# Shaping a minibinder for a DUF4265 protein

The starting design is a 71-residue helical minibinder that rests its second and third helices against a DUF4265 domain-containing protein from Burkholderiaceae. Every structure and every effect on binding described here is a computational prediction, not a measurement.

Target: MVAVKHDDLSMAFDFVSCAAPMEHNAYVSLDTGKVYWTSDYNDTFDEEVPDDLETSDRYLAIPHKNELGLGRSLALQFVAQELPECRDQVEEFFRRQGAYARLKDLLERKGILELWYSFEADSAERALRQWCAESGLEILES

Starting binder: DNEKKEILKEFLKFLSKIDDKPIDLIVSLIEKVLEKADEEDFDEDQFDRLVDFLFRNNDHFKKLLEKQEKQ

The two are predicted to dock like this:
Amino acid sequence: MVAVKHDDLSMAFDFVSCAAPMEHNAYVSLDTGKVYWTSDYNDTFDEEVPDDLETSDRYLAIPHKNELGLGRSLALQFVAQELPECRDQVEEFFRRQGAYARLKDLLERKGILELWYSFEADSAERALRQWCAESGLEILES
Amino acid sequence: DNEKKEILKEFLKFLSKIDDKPIDLIVSLIEKVLEKADEEDFDEDQFDRLVDFLFRNNDHFKKLLEKQEKQ
């Protein structure tokens, strides 16, 4: 079982998950617990970054938040709990681009935007820790 | 959105002080988003996601800079 620093993993997960149409990737070494970041926007060769991150079974890809149910379904879960009268309105947001901007505007007008940020952060932390347990990774607390 | 643009510029200045490979990628991303913010095909979702990412990880960035400055 390899250990990975919590802050390194959490920040890399957020990096992978914040990508728009561009690909962001991060990997954990199963030998060392070191986290490597890659992006299509950075063409600079870094000799410390392994060239076999995508192909070797010694690296584990950090998942995108959507793979862990932290995208649209999480937003709808929050709305069902905290703002059920707006559920249909929020479902309509997700039929077009810009859904999260419209969701945040609504939640701010209702005075619960900070509650959403806390709910999202707590849900991401639990999902990431569960993914680590399922993947055989030990988390080192900072 | 001028307020969000100013937020990104402040993060860019701050993060450019940190000598860290992952931070270099974040800096590059901020620069690209700021460049696109002046174009007609501006992606508001990309902008919002980047701002959210930066605020979520701000404490981690501060820890990185503090460790670097104490060496």

Binder helix 2 lies across the target's strand residues H24, W37 and T38. Helix 3 follows the target helix bearing D7, M11, D14, F15 and C18, and also reaches target G98 and K104. Each design below makes swaps in the incumbent, the best binder so far, and is compared with it.

## Design 1

Problem: Binder L29, in helix 2, touches target H24. R49, in helix 3, hydrogen-bonds to the backbone of target C18. What do L29Y and R49G do?

Solution: The pair is predicted to be advantageous, and this design becomes the incumbent. Y29 reaches target C18, A19, H24 and Y41, while G49 only grazes C18. Binder S28 gains a hydrogen bond to target N42, though binder H60 loses target D7. The broader aromatic contact plausibly outweighs the lost bonds, but neither swap is tested alone.

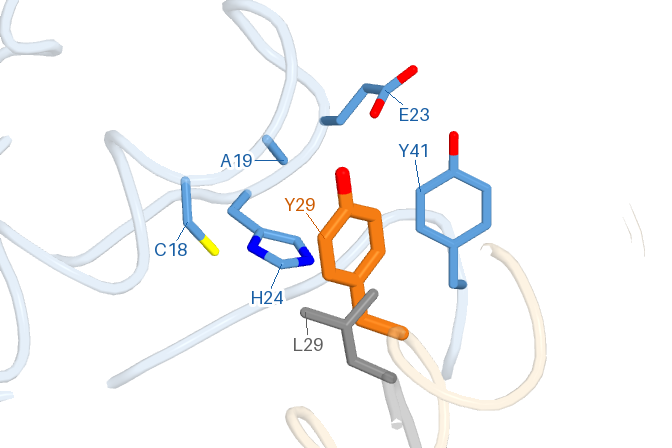
L29Y beside target C18, A19, H24 and Y41, with the old side chain gray, the new one orange and target residues blue. Dashes in these pictures mark polar contacts in a single prediction; the discussion ignores those that don't recur across predictions.

## Design 2

Problem: Binder P22, in helix 2, rests on target W37, and D48, in helix 3, brushes target K104. How do P22N and D48Y fare?

Solution: The calculation strongly disfavors them and cannot place the binder reliably. Losing proline's nonpolar ring beside tryptophan, or an acid near lysine, could be responsible.

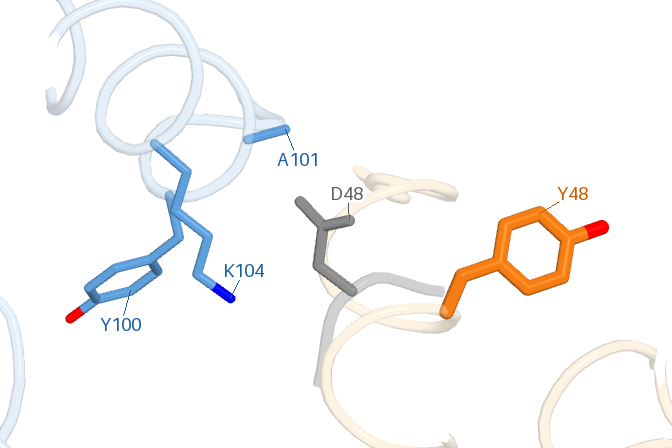
D48Y, overlaid on the earlier pose, near target Y100, A101 and K104.

## Design 3

Problem: In binder helix 2, K21 touches target D46 and P22 touches target W37. What follows from K21H and P22Q?

Solution: The design is much less likely to bind, by the model. H21 meets target D46 and V49, and Q22 still touches W37, but target M11 trades binder N57 and H60 for binder F14, K17 and I18. This suggests a shifted binder, perhaps because proline no longer shapes helix 2.

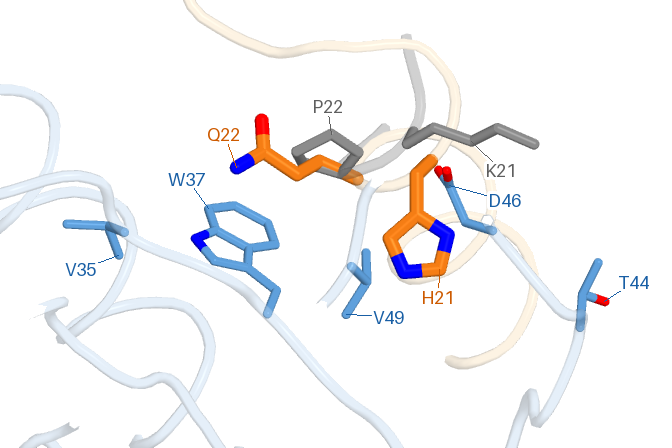
K21H and P22Q with target W37, D46 and V49.

## Design 4

Problem: Binder L25, in helix 2, nestles among target F15, W37, T38, S39 and N42. F61, in helix 3, touches target M11. What about L25K and F61Y?

Solution: They are predicted to diminish binding sharply. K25 keeps only F15 and W37, whereas Y61 still meets M11. A charged side chain probably suits this aromatic-lined site poorly, although the tyrosine may contribute too.

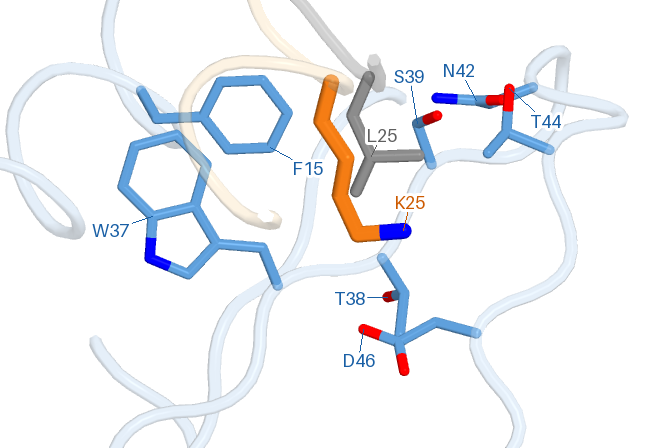
L25K among target F15, W37, T38, S39 and N42.

## Design 5

Problem: Binder N57 and F61, both in helix 3, touch target M11, and N57 hydrogen-bonds to target D14. What is the effect of N57D and F61Q?

Solution: The pair is predicted to be very damaging. Neither new residue holds a lasting contact. Aspartate likely repels D14, where asparagine could donate a hydrogen bond, and glutamine offers methionine less nonpolar surface.

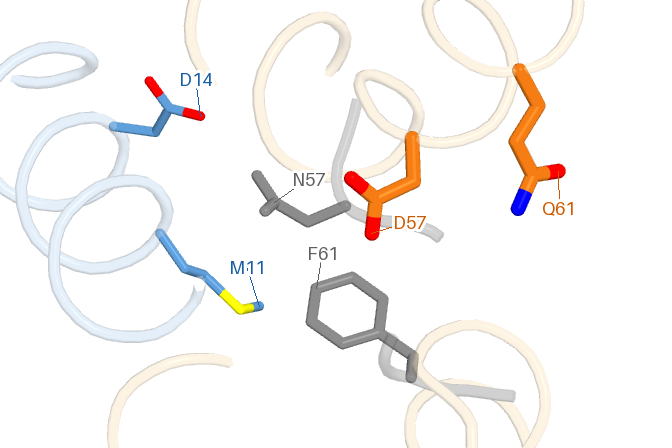
N57D and F61Q with target M11 and D14.

## Design 6

Problem: In binder helix 2, I26 touches target F15 and W37, and K32 touches target Y41. H60, in helix 3, meets target M11, while E10, in helix 1, has no stable partner. How do E10K, I26V, K32Y and H60K perform?

Solution: The set is predicted to boost binding, and all four swaps pass into the new incumbent. K60 reaches target D7 as well as M11, Y32 lies against Y41, V26 keeps only F15, and K10 stays off the interface. A lysine near an acid and a pairing of aromatic rings are both plausible gains, but the credit cannot be divided.

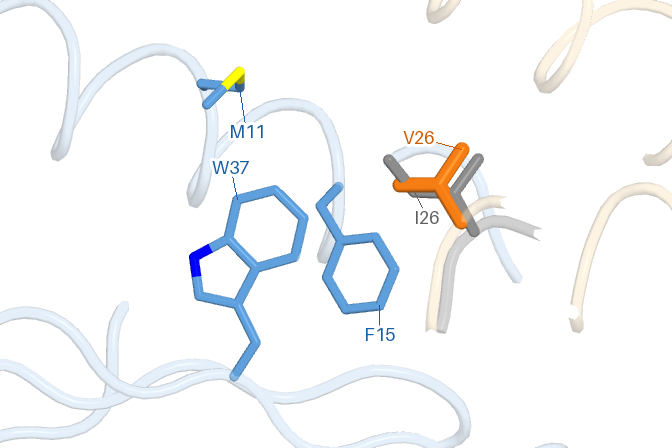
I26V near target M11, F15 and W37.

## Design 7

Problem: Binder P22 sits against target W37, and D52, in helix 3, forms a salt bridge with target K104. What happens with P22N and D52R?

Solution: Binding becomes far less likely, by the model, and no dependable pose emerges. Arginine puts a positive charge where K104 had an acidic partner, which may compound the loss of proline.

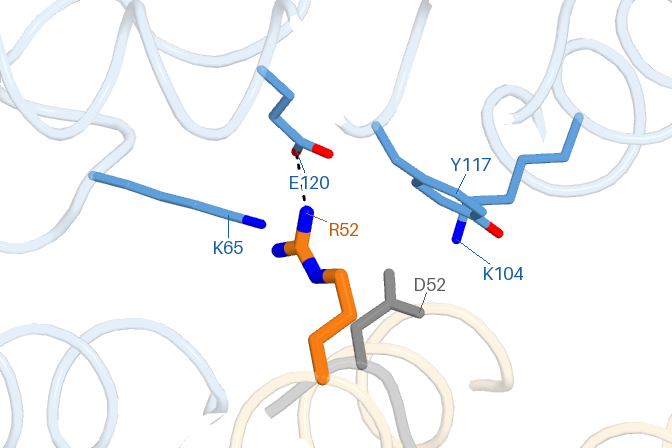
D52R with target K65, K104, Y117 and E120.

## Design 8

Problem: Binder loop residue D43 hydrogen-bonds to the backbone of target G98, and D45, early in helix 3, to that of target A99, Y100 and A101. Binder D48 and R56 form salt bridges with target K104 and D14, respectively. What do D43G, D45S, D48I and R56E do?

Solution: The calculation heavily disfavors them, leaving the binder's placement uncertain. D45 probably caps the target helix beginning near A99, where free backbone NH groups welcome an acid. This design removes that acid and its neighbors while setting glutamate against D14, so several causes are possible.

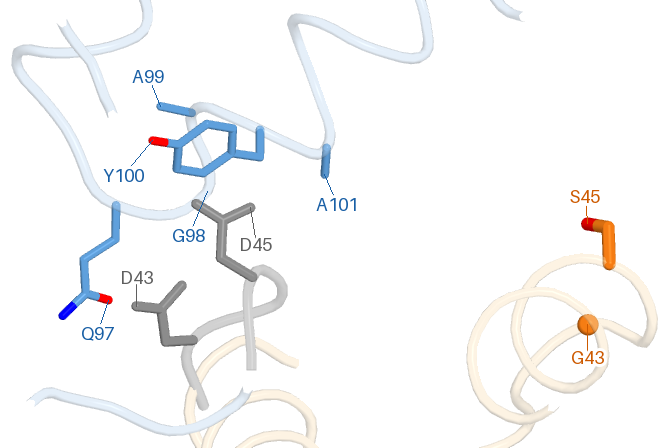
D45S and D43G, overlaid on the earlier pose, beside target Q97 through A101.

## Design 9

Problem: In binder helix 3, E44 touches target A101 and D48 pairs with target K104. How does the binder respond to E44P and D48Y?

Solution: The swaps are predicted to be severely damaging, and the model settles on no trustworthy arrangement. Tyrosine cannot form the salt bridge, and proline may disturb the backbone next to binder D45.

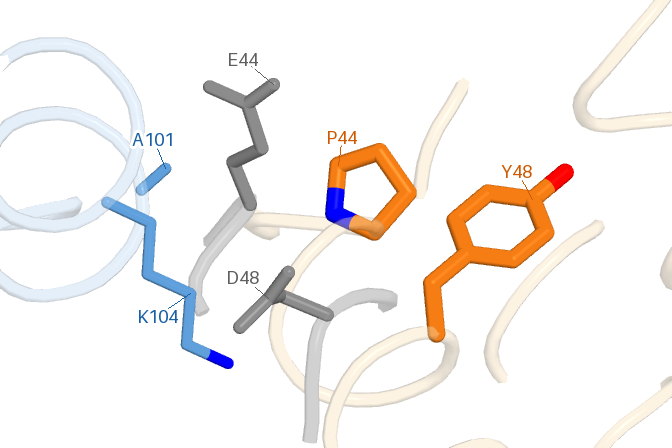
D48Y and E44P, overlaid on the earlier pose, near target A101 and K104.

## Design 10

Problem: Binder L25 occupies the site by target F15 and W37, Y32 touches target Y41, and R56 pairs with target D14. K63, in helix 3, has no regular contact. What comes of L25F, Y32L, R56Q and K63I?

Solution: Predicted binding falls steeply. F25 keeps target F15, W37 and T38 but loses S39 and N42, and binder S28 also leaves N42. L32 still meets Y41, Q56 only skims D14, and I63 finds no partner. The bulky ring may displace helix 2, and the lost salt bridge probably adds to the cost.

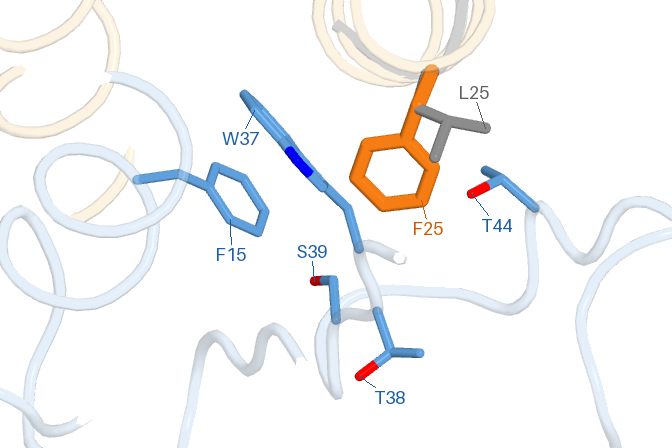
L25F near target F15, W37, T38 and S39, with the old binder overlaid on the new pose.

## Design 11

Problem: Binder Y29 spans target C18, A19, H24 and Y41, and Y32 also touches Y41. In helix 3, F53 covers target D14, F15 and C18, and K60 meets target D7 and M11. How do Y29F, Y32V, F53M and K60R compare?

Solution: The calculation strongly disfavors the set and yields no reliable pose. Most of these swaps look conservative, but together they remove aromatic rings and hydroxyls that may matter for fit. No single cause can be identified.

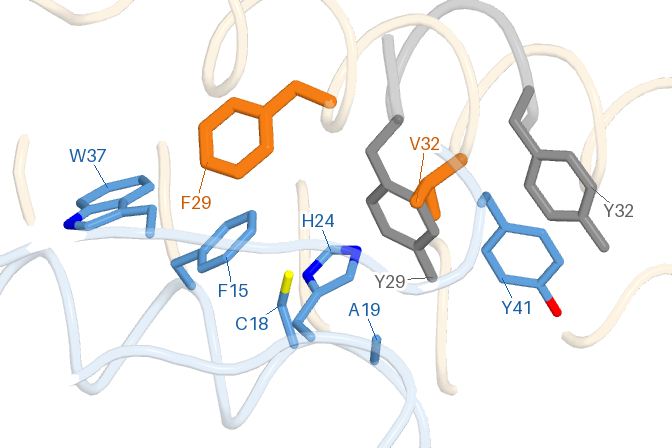
Y29F and Y32V with target C18, A19, H24 and Y41.

## Design 12

Problem: Binder E44 touches target A101, and D52 pairs with target K104. What is the result of E44P with D52R?

Solution: The design is far less likely to bind, by the model. P44 moves to target G98. R52 forms a salt bridge with target E120 but lies close to the positive target K65. The new pairing apparently fails to repay that repulsion and the loss of K104, though proline may share the blame.

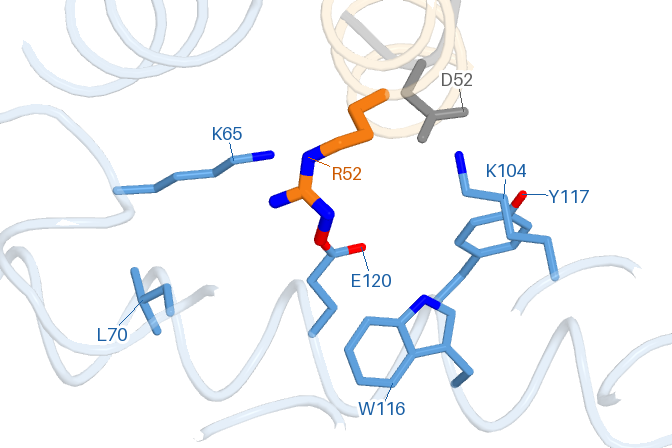
D52R among target K65, K104, Y117 and E120.

## Design 13

Problem: Binder P22 touches target W37, and D48 now has a salt bridge to target K104. What do P22N and D48Y do in the present incumbent?

Solution: They are predicted to diminish binding greatly, with no credible pose. As in design 2, both a nonpolar contact and an acid are lost, and the swaps adopted in design 6 do not compensate.

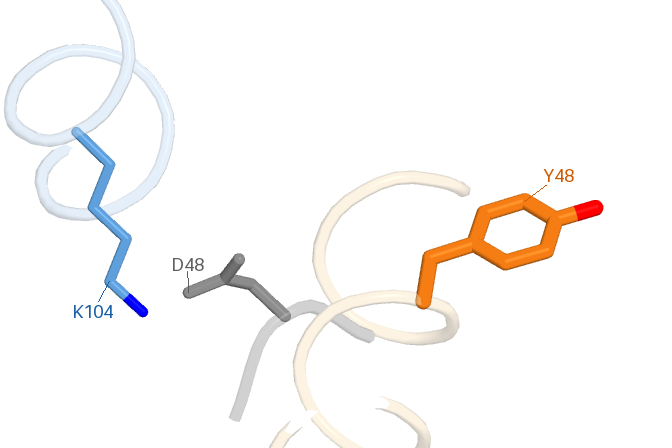
D48Y, overlaid on the earlier pose, beside target K104.

## Design 14

Problem: Binder F47, in helix 3, makes no persistent target contact, while P22 meets target W37. What about P22N with F47P?

Solution: The pair is predicted to be highly damaging, and the binder's position is unresolved. Proline within a helix removes a backbone hydrogen bond, so F47P could harm the fold on top of any cost from P22N.

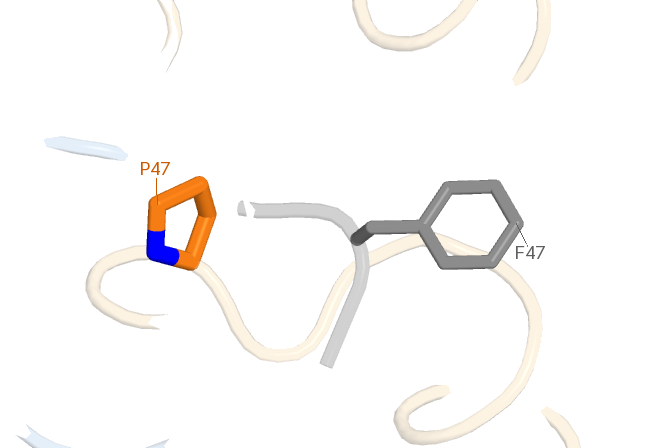
F47P, overlaid on the earlier pose, with no target residue close enough to draw.

## Design 15

Problem: Binder F11, in helix 1, has no stable target partner, and P22 lies against target W37. How do F11Y and P22N fare?

Solution: The calculation disfavors them by a wide margin. Y11 stays off the interface and N22 still touches W37, but binder K21, L25 and V26 lose target D46, S39 and F15, respectively. Proline may therefore help position helix 2, although F11Y could also alter the binder's fold.

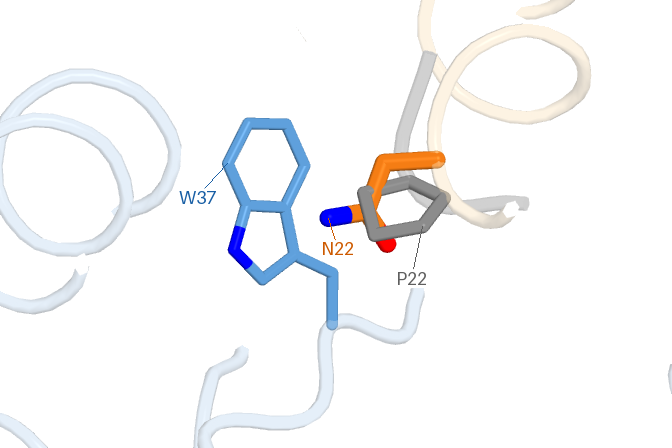
P22N beside target W37.

## Design 16

Problem: Binder E40, in a loop, makes no lasting target contact, and D48 pairs with target K104. What follows from E40P and D48Y?

Solution: Binding is much less likely, by the model. P40 remains unpartnered, and Y48 touches target A101 instead of K104. The missing salt bridge is a reasonable explanation, though a stiffer loop could also matter.

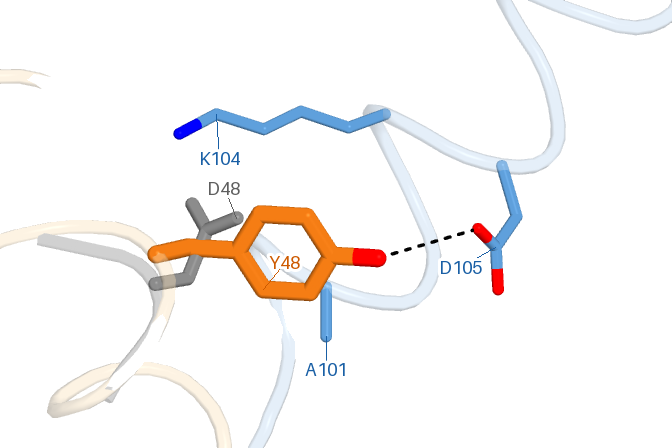
D48Y with target A101, K104 and D105.

## Design 17

Problem: Binder L25 sits by target F15 and W37, D45 bonds to the backbone of target A99 through A101, and D48 and D52 both pair with target K104. What do L25K, D45M, D48E and D52E do?

Solution: The set is predicted to be damaging. K25 retains only W37, while M45 and E48 merely graze target Q97 and A101, respectively. E52 keeps its salt bridge. Methionine cannot cap a helix as aspartate does, and the longer acid appears to miss K104 from position 48, but the contributions are not separable.

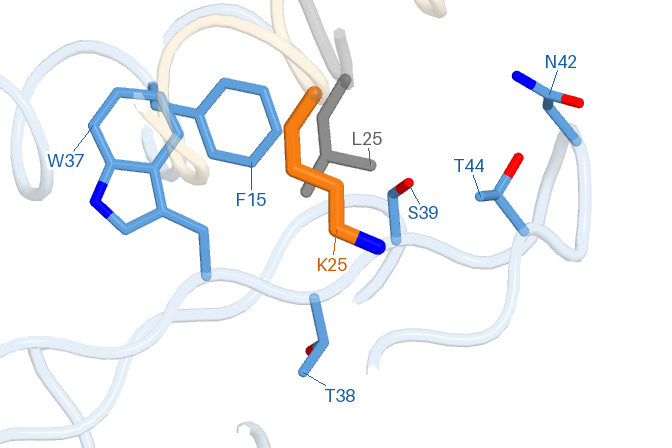
L25K near target F15, W37, T38 and N42.

## Design 18

Problem: Binder F53 covers target D14, F15 and C18, and K60 touches target D7 and M11. What is the effect of F53L and K60F?

Solution: They are predicted to diminish binding substantially. Both new residues keep the same partners, so their contacts alone do not explain the result. Leucine may fill the site less fully, and phenylalanine offers D7 no positive charge.

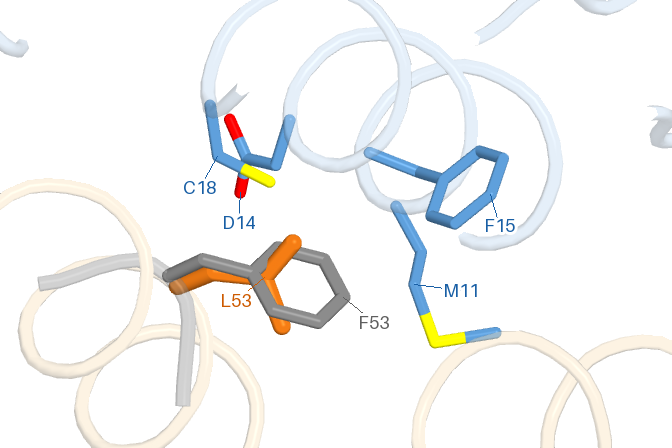
F53L with target M11, D14, F15 and C18.

## What this target wants

The best binder is design 6, carrying E10K, I26V, L29Y, K32Y, R49G and H60K. The calculation favors it strongly over the start, and its modelled interface is confident.

Final binder: DNEKKEILKKFLKFLSKIDDKPIDLVVSYIEYVLEKADEEDFDEDQFDGLVDFLFRNNDKFKKLLEKQEKQ

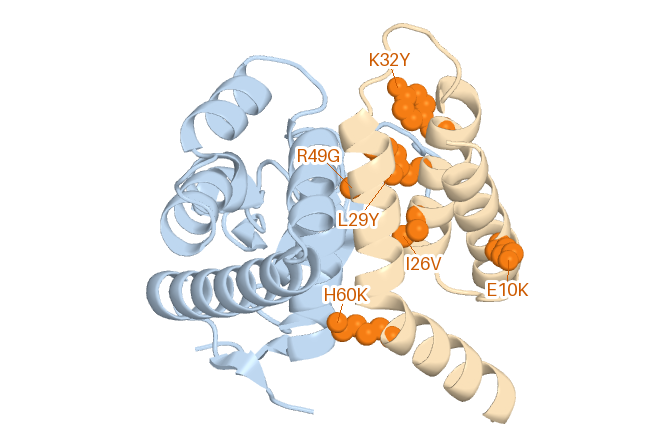
The final complex, with the target pale blue, the binder pale orange and side chains that differ from the start as orange spheres.

Because swaps always came in groups, preferences at individual positions are inferences. On binder helix 2, the predictions favor proline at 22 against target W37, leucine at 25 by target F15 and W37, and tyrosines at 29 and 32 around target Y41.

Around the start of helix 3, they favor aspartates: binder D43 and D45 for the backbone of target G98 through A101, and binder D48 and D52 for target K104. Further along, they favor phenylalanines at 53 and 61 against target F15 and M11, respectively, arginine at 56 and asparagine at 57 for target D14, and lysine at 60 near target D7.

The predictions argue against replacing binder P22 with an amide, putting lysine or phenylalanine at 25, removing the acids that face target K104, placing acids opposite target D14, and adding proline to helix 3.